The target is a DUF3168 domain-containing protein from Methanobrevibacter sp.

Target sequence: MNLKKYYRDLLKGNSELVSLLGSTDKIVASYPNEVTTFPLVIYEDTNSSDVAFSDNLPEGTSATVRIHIFSKLVKNYAKVEDIAEVVHSVFRLDHWAMTGNNDTPDTEDNIRHRVLDFKREFYSL

Starting minibinder sequence: HNEDEEELSKEAEQALIMIFMAKQRVRELKSRASGEDRDRYEEAEFRLSSLQNRILDSGDVKAAFLAFLSQ

Co-folded model of the target and the binder:
């Protein structure tokens, strides 16, 4: 299963998120490319595993995804807290449970980084 | 004279993104480690923070990496 395409389509399909970021080009896979600038959302696969066994064969898959949110603490940039709230809503409505929500400790720079982790089980019936 | 310090080159922003993501991974490894391995991850996190600060201070990614590698 190509979960990377699934996360990409889920995130890029949300108009509120795209409006906060300014463009779908601000939602990128694990490795940023040459058009990546703040604010931005990075999605990465973290893990998937088999679950719900029947006759010692799996009936489903457990998947996790990590979302990195970057922005700046200056007047023209969407706040990471606002972006994170929308990302959380996107995944919650798609039946993902948030399993982590961590901010980077405050630094001397204006760059802000927040990481959200989500988990969902998929069953092939 | 009080202008917003919001503008970084794209090269610098991309380097900082990579450093932030690496630091997050190092902190996770550190949280699971003990003894010498924990000390090594703590040192790695410190060195990544030093690299981050060099880029923020100079805006010159190449110079910052070269200085970092010469340590």
């Amino acid at each position: 299963m190509n979960l990377k395409k699934y996360y990409r389509d889920l995130l890029k399909g949300n108009s509120e998120l795209v409006s906060l970021l300014g463009s779908t080009d601000k939602i990128v896979a694990s490795y940023p490319n040459e058009v990546t600038t703040f604010p931005l959302v990075i999605y990465e696969d973290t893990n998937s595993s088999d679950v719900a066994f029947s006759d010692n064969l799996p009936e489903g898959t457990s998947a996790t995804v990590r979302i990195h949110i970057f922005s700046k603490l200056v007047k023209n940039y969407a706040k990471v807290e606002d972006i994170a709230e929308v990302v959380h809503s996107v995944f919650r409505l798609d039946h993902w449970a948030m399993t982590g929500n961590n901010d980077t400790p405050d630094t001397e720079d204006n760059i802000r980084h927040r990481v959200l982790d989500f988990k969902r089980e998929f069953y092939s019936l | 004279h009080n202008e917003d310090e919001e503008e970084l080159s794209k090269e610098a922003e991309q380097a900082l993104i990579m450093i932030f993501m690496a630091k997050q991974r190092v902190r996770e490894l550190k949280s699971r480690a003990s003894g010498e391995d924990r000390d090594r991850y703590e040192e790695a996190e410190f060195r990544l923070s030093s690299l981050q600060n060099r880029i923020l201070d100079s805006g010159d990614v190449k110079a910052a990496f070269l200085a970092f590698l010469s340590q």

All structures and outcomes described here are computed predictions, and binding has not been measured.

The first variant, E13Q+Q24M, is predicted to be neutral. In the binder's first helix, Gln13 still rests against target Phe38 but lacks the charge that let Glu13 pair with target Lys72. Met24, like the glutamine it replaces, lies against target Val115. The starting design remains the baseline, the best design so far, on which each new variant is built.

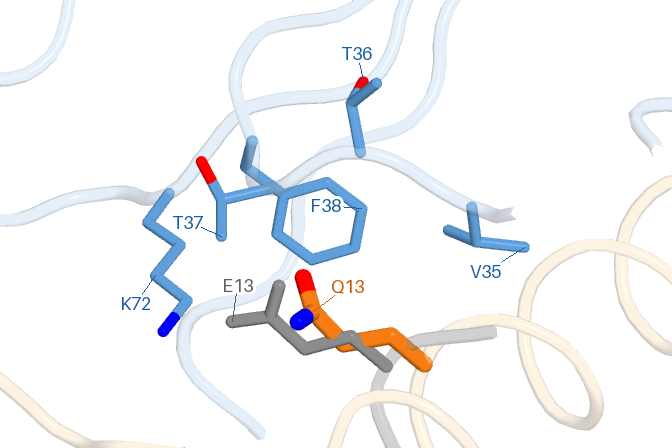
E13Q is shown with the old side chain in gray, the new one in orange and target residues, including Phe38 and Lys72, in blue. Here and below, any dashes link polar atoms that lie close in one sampled model; the text follows the consensus of the predictions, so the two can differ.

M21Y is predicted to impair binding and is dropped. Binder Met21, in the first helix, nestles against Ile42, His68 and Phe70 on the target's strands. The tyrosine variant cannot be placed reliably, so its contacts are unknown, but a rigid, bulky ring may fit poorly where a flexible methionine can adapt.

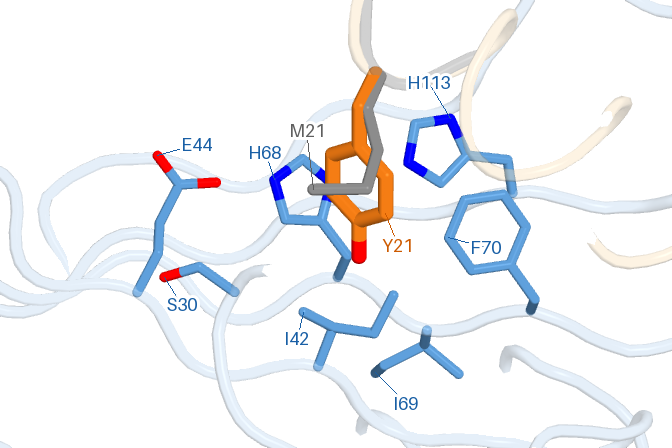
M21Y is overlaid on the baseline pose near target Ile42, His68 and Phe70.

E6A leaves predicted binding about the same and is not kept. Neither glutamate nor alanine holds a lasting target contact from this binder loop, although binder Arg27 newly reaches target Pro105.

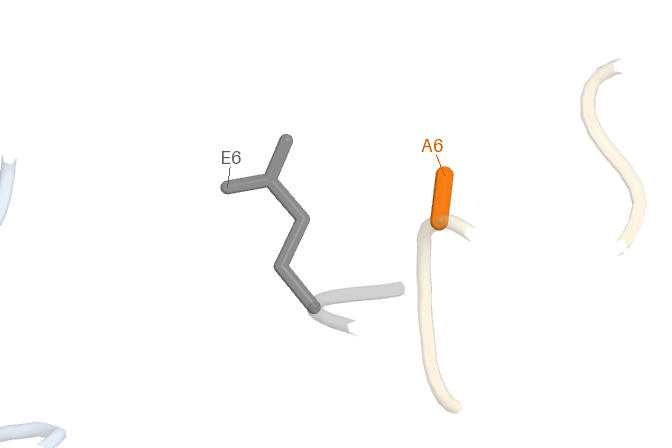
E6A is shown with the old binder overlaid on the new pose and no target residue nearby.

E6R is also computed to be neutral, so the baseline stands. Arginine finds no stable partner either, which suggests that charge at this position matters little in the current design.

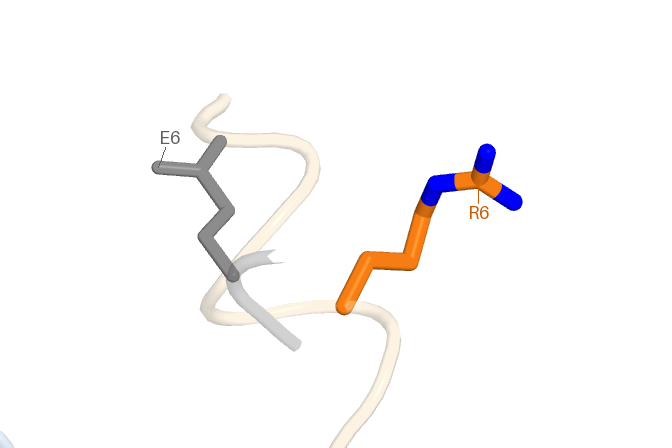
E6R is shown with the old binder overlaid on the new pose and the target out of range.

L16I+N53R is predicted to improve binding and becomes the baseline. In the binder's second helix, Asn53 has no consistent partner, whereas the longer, positively charged Arg53 lies along target Glu108 and forms a salt bridge with it. Binder position 16 only grazes target Ile111 with either side chain, and neighboring Ile17 gains contact with target Pro32. The new charge pair is a plausible cause, though neither edit is tested alone.

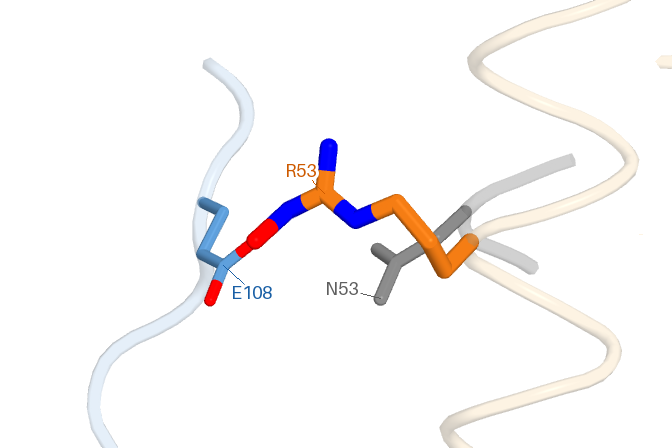
N53R is shown beside target Glu108.

Q24L+L56A comes out behind in the prediction and is discarded. Leu24 keeps the contact with target Val115 and adds one with target Arg66, while Ala56, in the second helix, still touches target Asp109. Binder Ile17 loses target Pro32, and binder Glu28 no longer sits close to the like charge of target Asp117. Removing a polar group near an arginine or shrinking the leucine could each be costly, but the contacts give no clear answer.

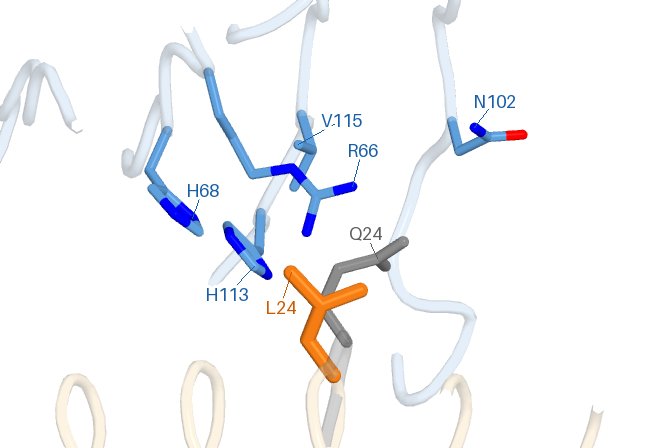
Q24L is shown among target Arg66, Asn102 and Val115.

E13D+I17E is predicted to be strongly deleterious and is rejected. In the baseline, binder Ile17 fills a nonpolar patch of target Pro32, Phe38, Leu40 and Phe70, and binder Glu13 meets target Phe38 and Lys72. No dependable binding arrangement emerges for the variant. Burying a carboxylate in that patch is probably expensive, although the shorter acid at position 13 may share the blame.

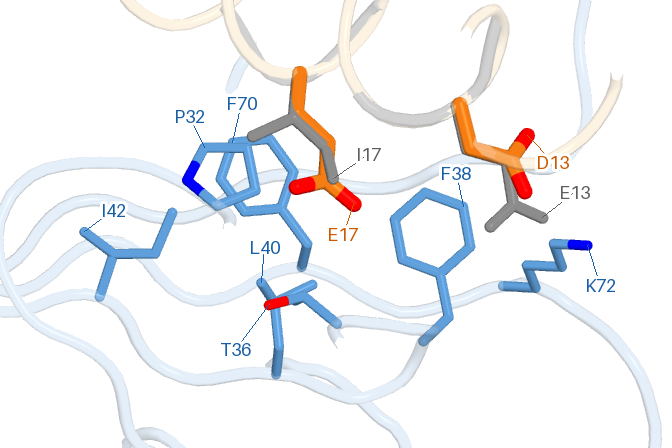
E13D+I17E is overlaid on the baseline pose near target Phe38, Leu40, Phe70 and Lys72.

E28D is expected to enhance affinity and is carried forward. Glu28, in the binder's first helix, forms a salt bridge with target Arg66 but also approaches the negative charge of target Asp117. Aspartate, a methylene shorter, keeps the bridge without that approach, which probably relieves repulsion. Elsewhere, binder Gln14 gains contact with target Thr36, and binder Ile17 parts from target Leu40.

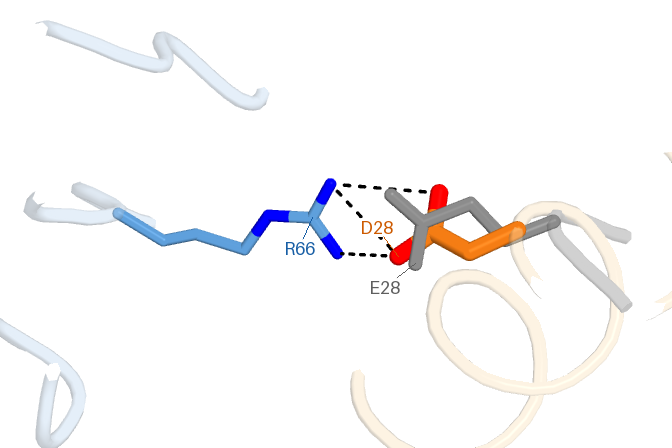
E28D is shown beside target Arg66.

E13Q+A44L is computed to be favorable, and both edits join the baseline. Binder position 13 gives up target Phe38 and the salt bridge to Lys72, settling instead against target Thr36. Position 44, in the second helix, has no persistent target contact before or after, and binder Lys10, Phe20 and Arg53 each lose some packing. Since E13Q was neutral alongside Q24M, the gain may depend on the intervening edits or on an indirect effect of Leu44.

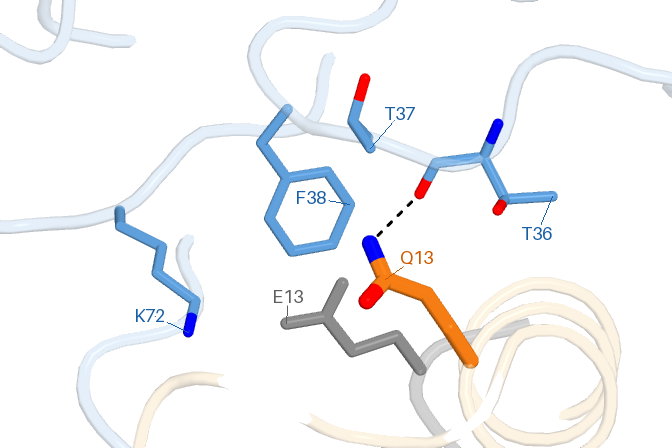
E13Q is shown with target Thr36, Phe38 and Lys72.

R27S+R53N is expected to reduce affinity and is not retained. The small Ser27 loses the contact that arginine makes from the first helix to target Thr104, which binder Phe20 now touches. Asn53 merely brushes target Thr107 and Glu108, with no salt bridge. This fits a useful role for binder Arg53, but the loss of Arg27 may also contribute.

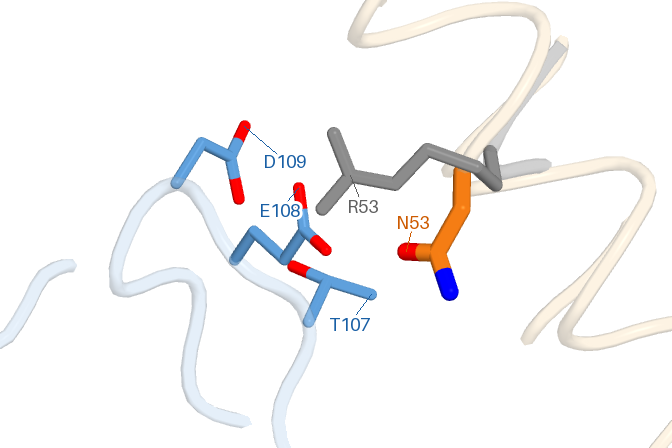
R53N is shown with target Thr107, Glu108 and Asp109.

E5L+Q52K comes out ahead in the prediction and is adopted. Neither replaced residue has a regular target partner in the preceding baseline. Leu5 now brings a binder loop against the hydrophobic Phe38 and Ile111 of the target, while Lys52, in the second helix, forms salt bridges with Asp106 and Asp109 in an acidic target loop. Binder Glu6 also gains a hydrogen bond to target Tyr77, and binder Lys10 bonds to the backbone of target Glu34 and touches Thr36. Both edits suit their surroundings, so the credit cannot be divided.

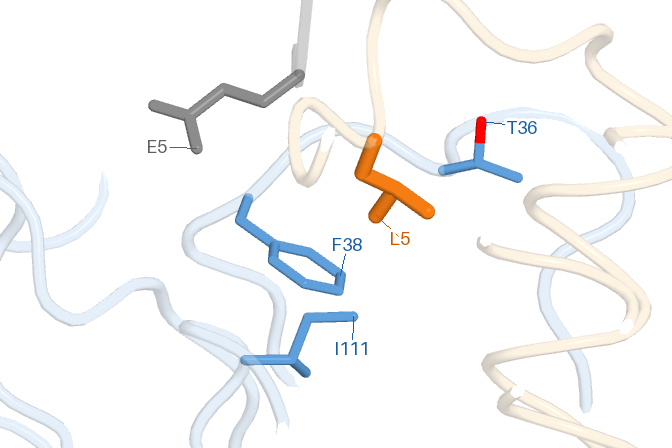
E5L is shown near target Thr36, Phe38 and Ile111, with the old binder overlaid on the new pose.

Q13D is predicted to impair binding severely, and the baseline is unchanged. Binder Gln13 by now both touches and hydrogen-bonds to target Thr36, whereas Asp13 turns to target Phe38 and forms a salt bridge with Lys72. Meanwhile, binder Leu5 loses target Phe38, and the hydrogen bonds from binder Glu6 and Lys10 disappear. The acid appears to gain its salt bridge at the expense of a more valuable network nearby.

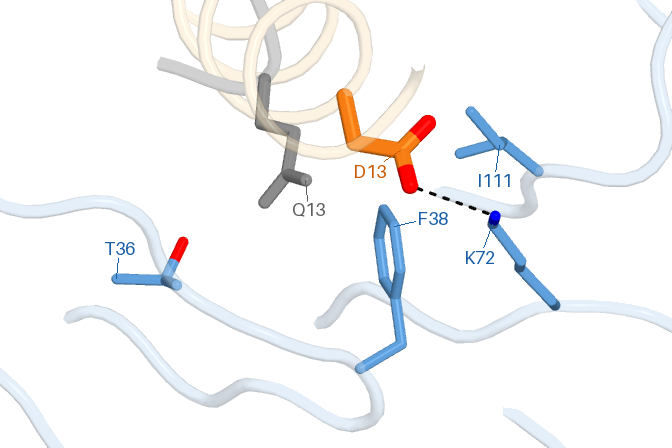
Q13D is shown with target Thr36, Phe38 and Lys72.

Q13E+D28E, which restores two starting residues, is computed to be highly unfavorable and is set aside. Glu13 trades target Thr36 for a salt bridge with Lys72, and binder Leu5 and Glu6 again lose target Phe38 and Tyr77, respectively. Glu28 keeps its bridge to target Arg66 but returns to the vicinity of target Asp117. Both edits may contribute, and the resemblance to Q13D suggests that either acid at position 13 disturbs this baseline.

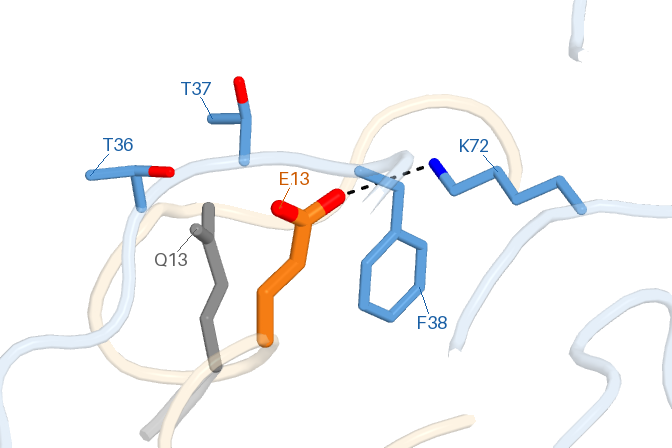
Q13E is shown with target Thr36, Phe38 and Lys72.

S31A makes no appreciable difference to predicted binding and is not kept. Neither side chain engages the target from this part of the first helix.

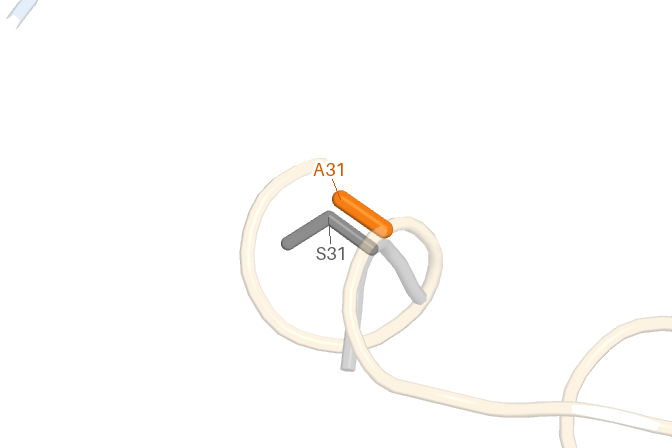
S31A is shown with no target residue close enough to draw.

K10P+Q13D falls far behind the baseline in the prediction. Pro10 loses the lysine's contacts with target Glu34 and Thr36 and, lacking a backbone NH, may also disturb the first helix. Asp13 again moves to target Phe38 and Lys72, while binder Leu5, Glu6 and Gln14 lose their respective links to target Phe38, Tyr77 and the Asn33 backbone. Because Q13D alone is so damaging, the cost of the proline is uncertain.

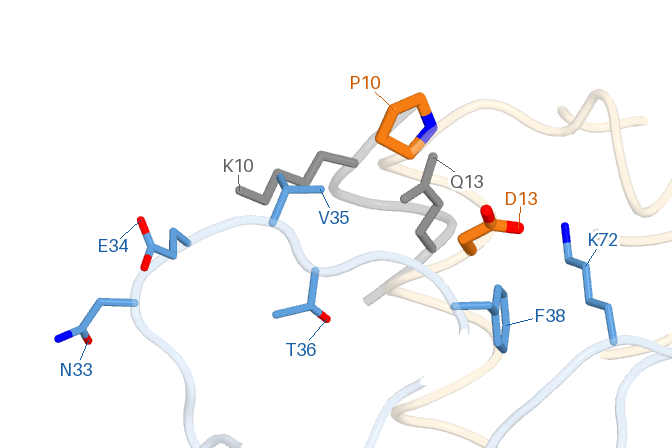
K10P+Q13D is shown with target Glu34, Thr36, Phe38 and Lys72.

Q13D+I55V is likewise expected to reduce affinity sharply and is rejected. Position 55, in the binder's second helix, has no lasting target contact with either residue. Asp13 repeats its switch from target Thr36 to Phe38 and Lys72, with the same losses at binder Leu5, Glu6 and Lys10 as for Q13D alone, which probably suffices to explain the result.

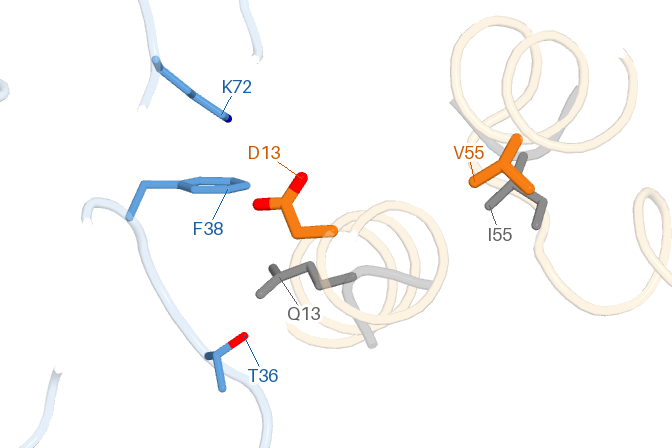
Q13D+I55V is shown with target Thr36, Phe38 and Lys72.

D4P+G35P is predicted to be neutral, leaving the baseline in place. Both edits put rigid prolines in binder loops, where neither engages the target, and of the old residues only Asp4 makes a glancing contact, with target Lys72. Binder Met18 loses target Tyr31, and binder Lys52 loses its bridge to target Asp109, without an evident net cost.

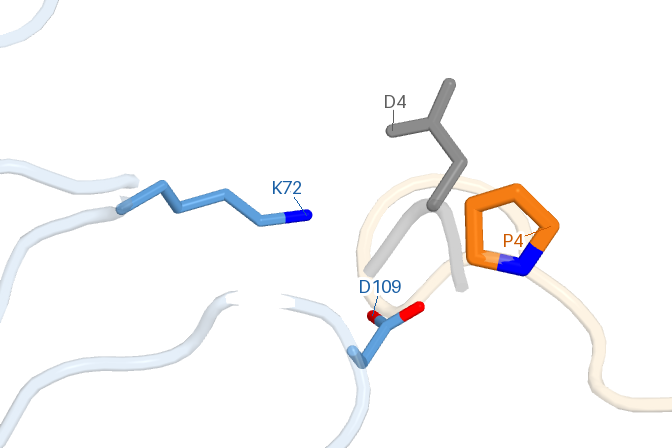
D4P is shown with target Lys72 and Asp109.

R25F comes out level in the prediction and is not adopted. Arg25, in the binder's first helix, pairs with target Glu44 but lies near the positive charge of target Arg66, which Phe25 only skims. Removing an attraction and a repulsion together may leave the balance unchanged.

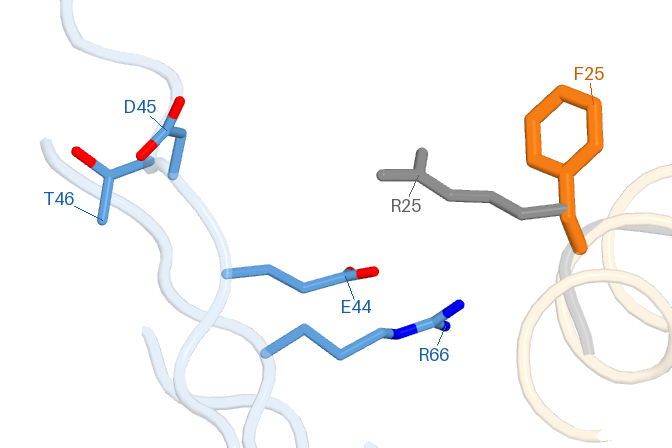
R25F is shown with target Glu44 and Arg66.

The best design overall carries E5L+E13Q+L16I+E28D+A44L+Q52K+N53R. It is predicted to bind far better than the starting design, and its interface is modelled with confidence.

Final sequence: HNEDLEELSKEAQQAIIMIFMAKQRVRDLKSRASGEDRDRYEELEFRLSSLKRRILDSGDVKAAFLAFLSQ

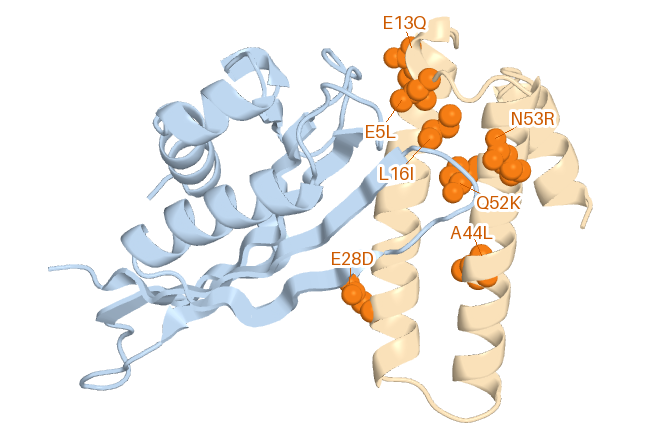
The final complex is shown with the target in pale blue, the binder in pale orange and the side chains that differ from the start as orange spheres.

Against this target, the predictions favor a hydrophobic helix face in which binder Ile17, Phe20 and Met21 gather around target Phe70, extended by Leu5 against target Phe38 and Ile111. Beside this core, they favor a neutral glutamine at binder position 13, hydrogen-bonded to target Thr36, with binder Lys10 and Gln14 bonding to the backbone of the same target loop. Charge seems best placed at the edges: basic side chains at binder positions 52 and 53 face the acidic target loop from Asp106 to Asp109, and a short acid at position 28 reaches target Arg66 while avoiding Asp117. Of the retained edits, only E28D shows its benefit in isolation.

The predictions disfavor tyrosine at binder position 21 and, once the surrounding network has formed, an acid at position 13, even though it makes a salt bridge. Paired edits also argue, less firmly, against an acid at position 17, proline at position 10, leucine at position 24 combined with alanine at 56, and removal of the arginines at 27 and 53.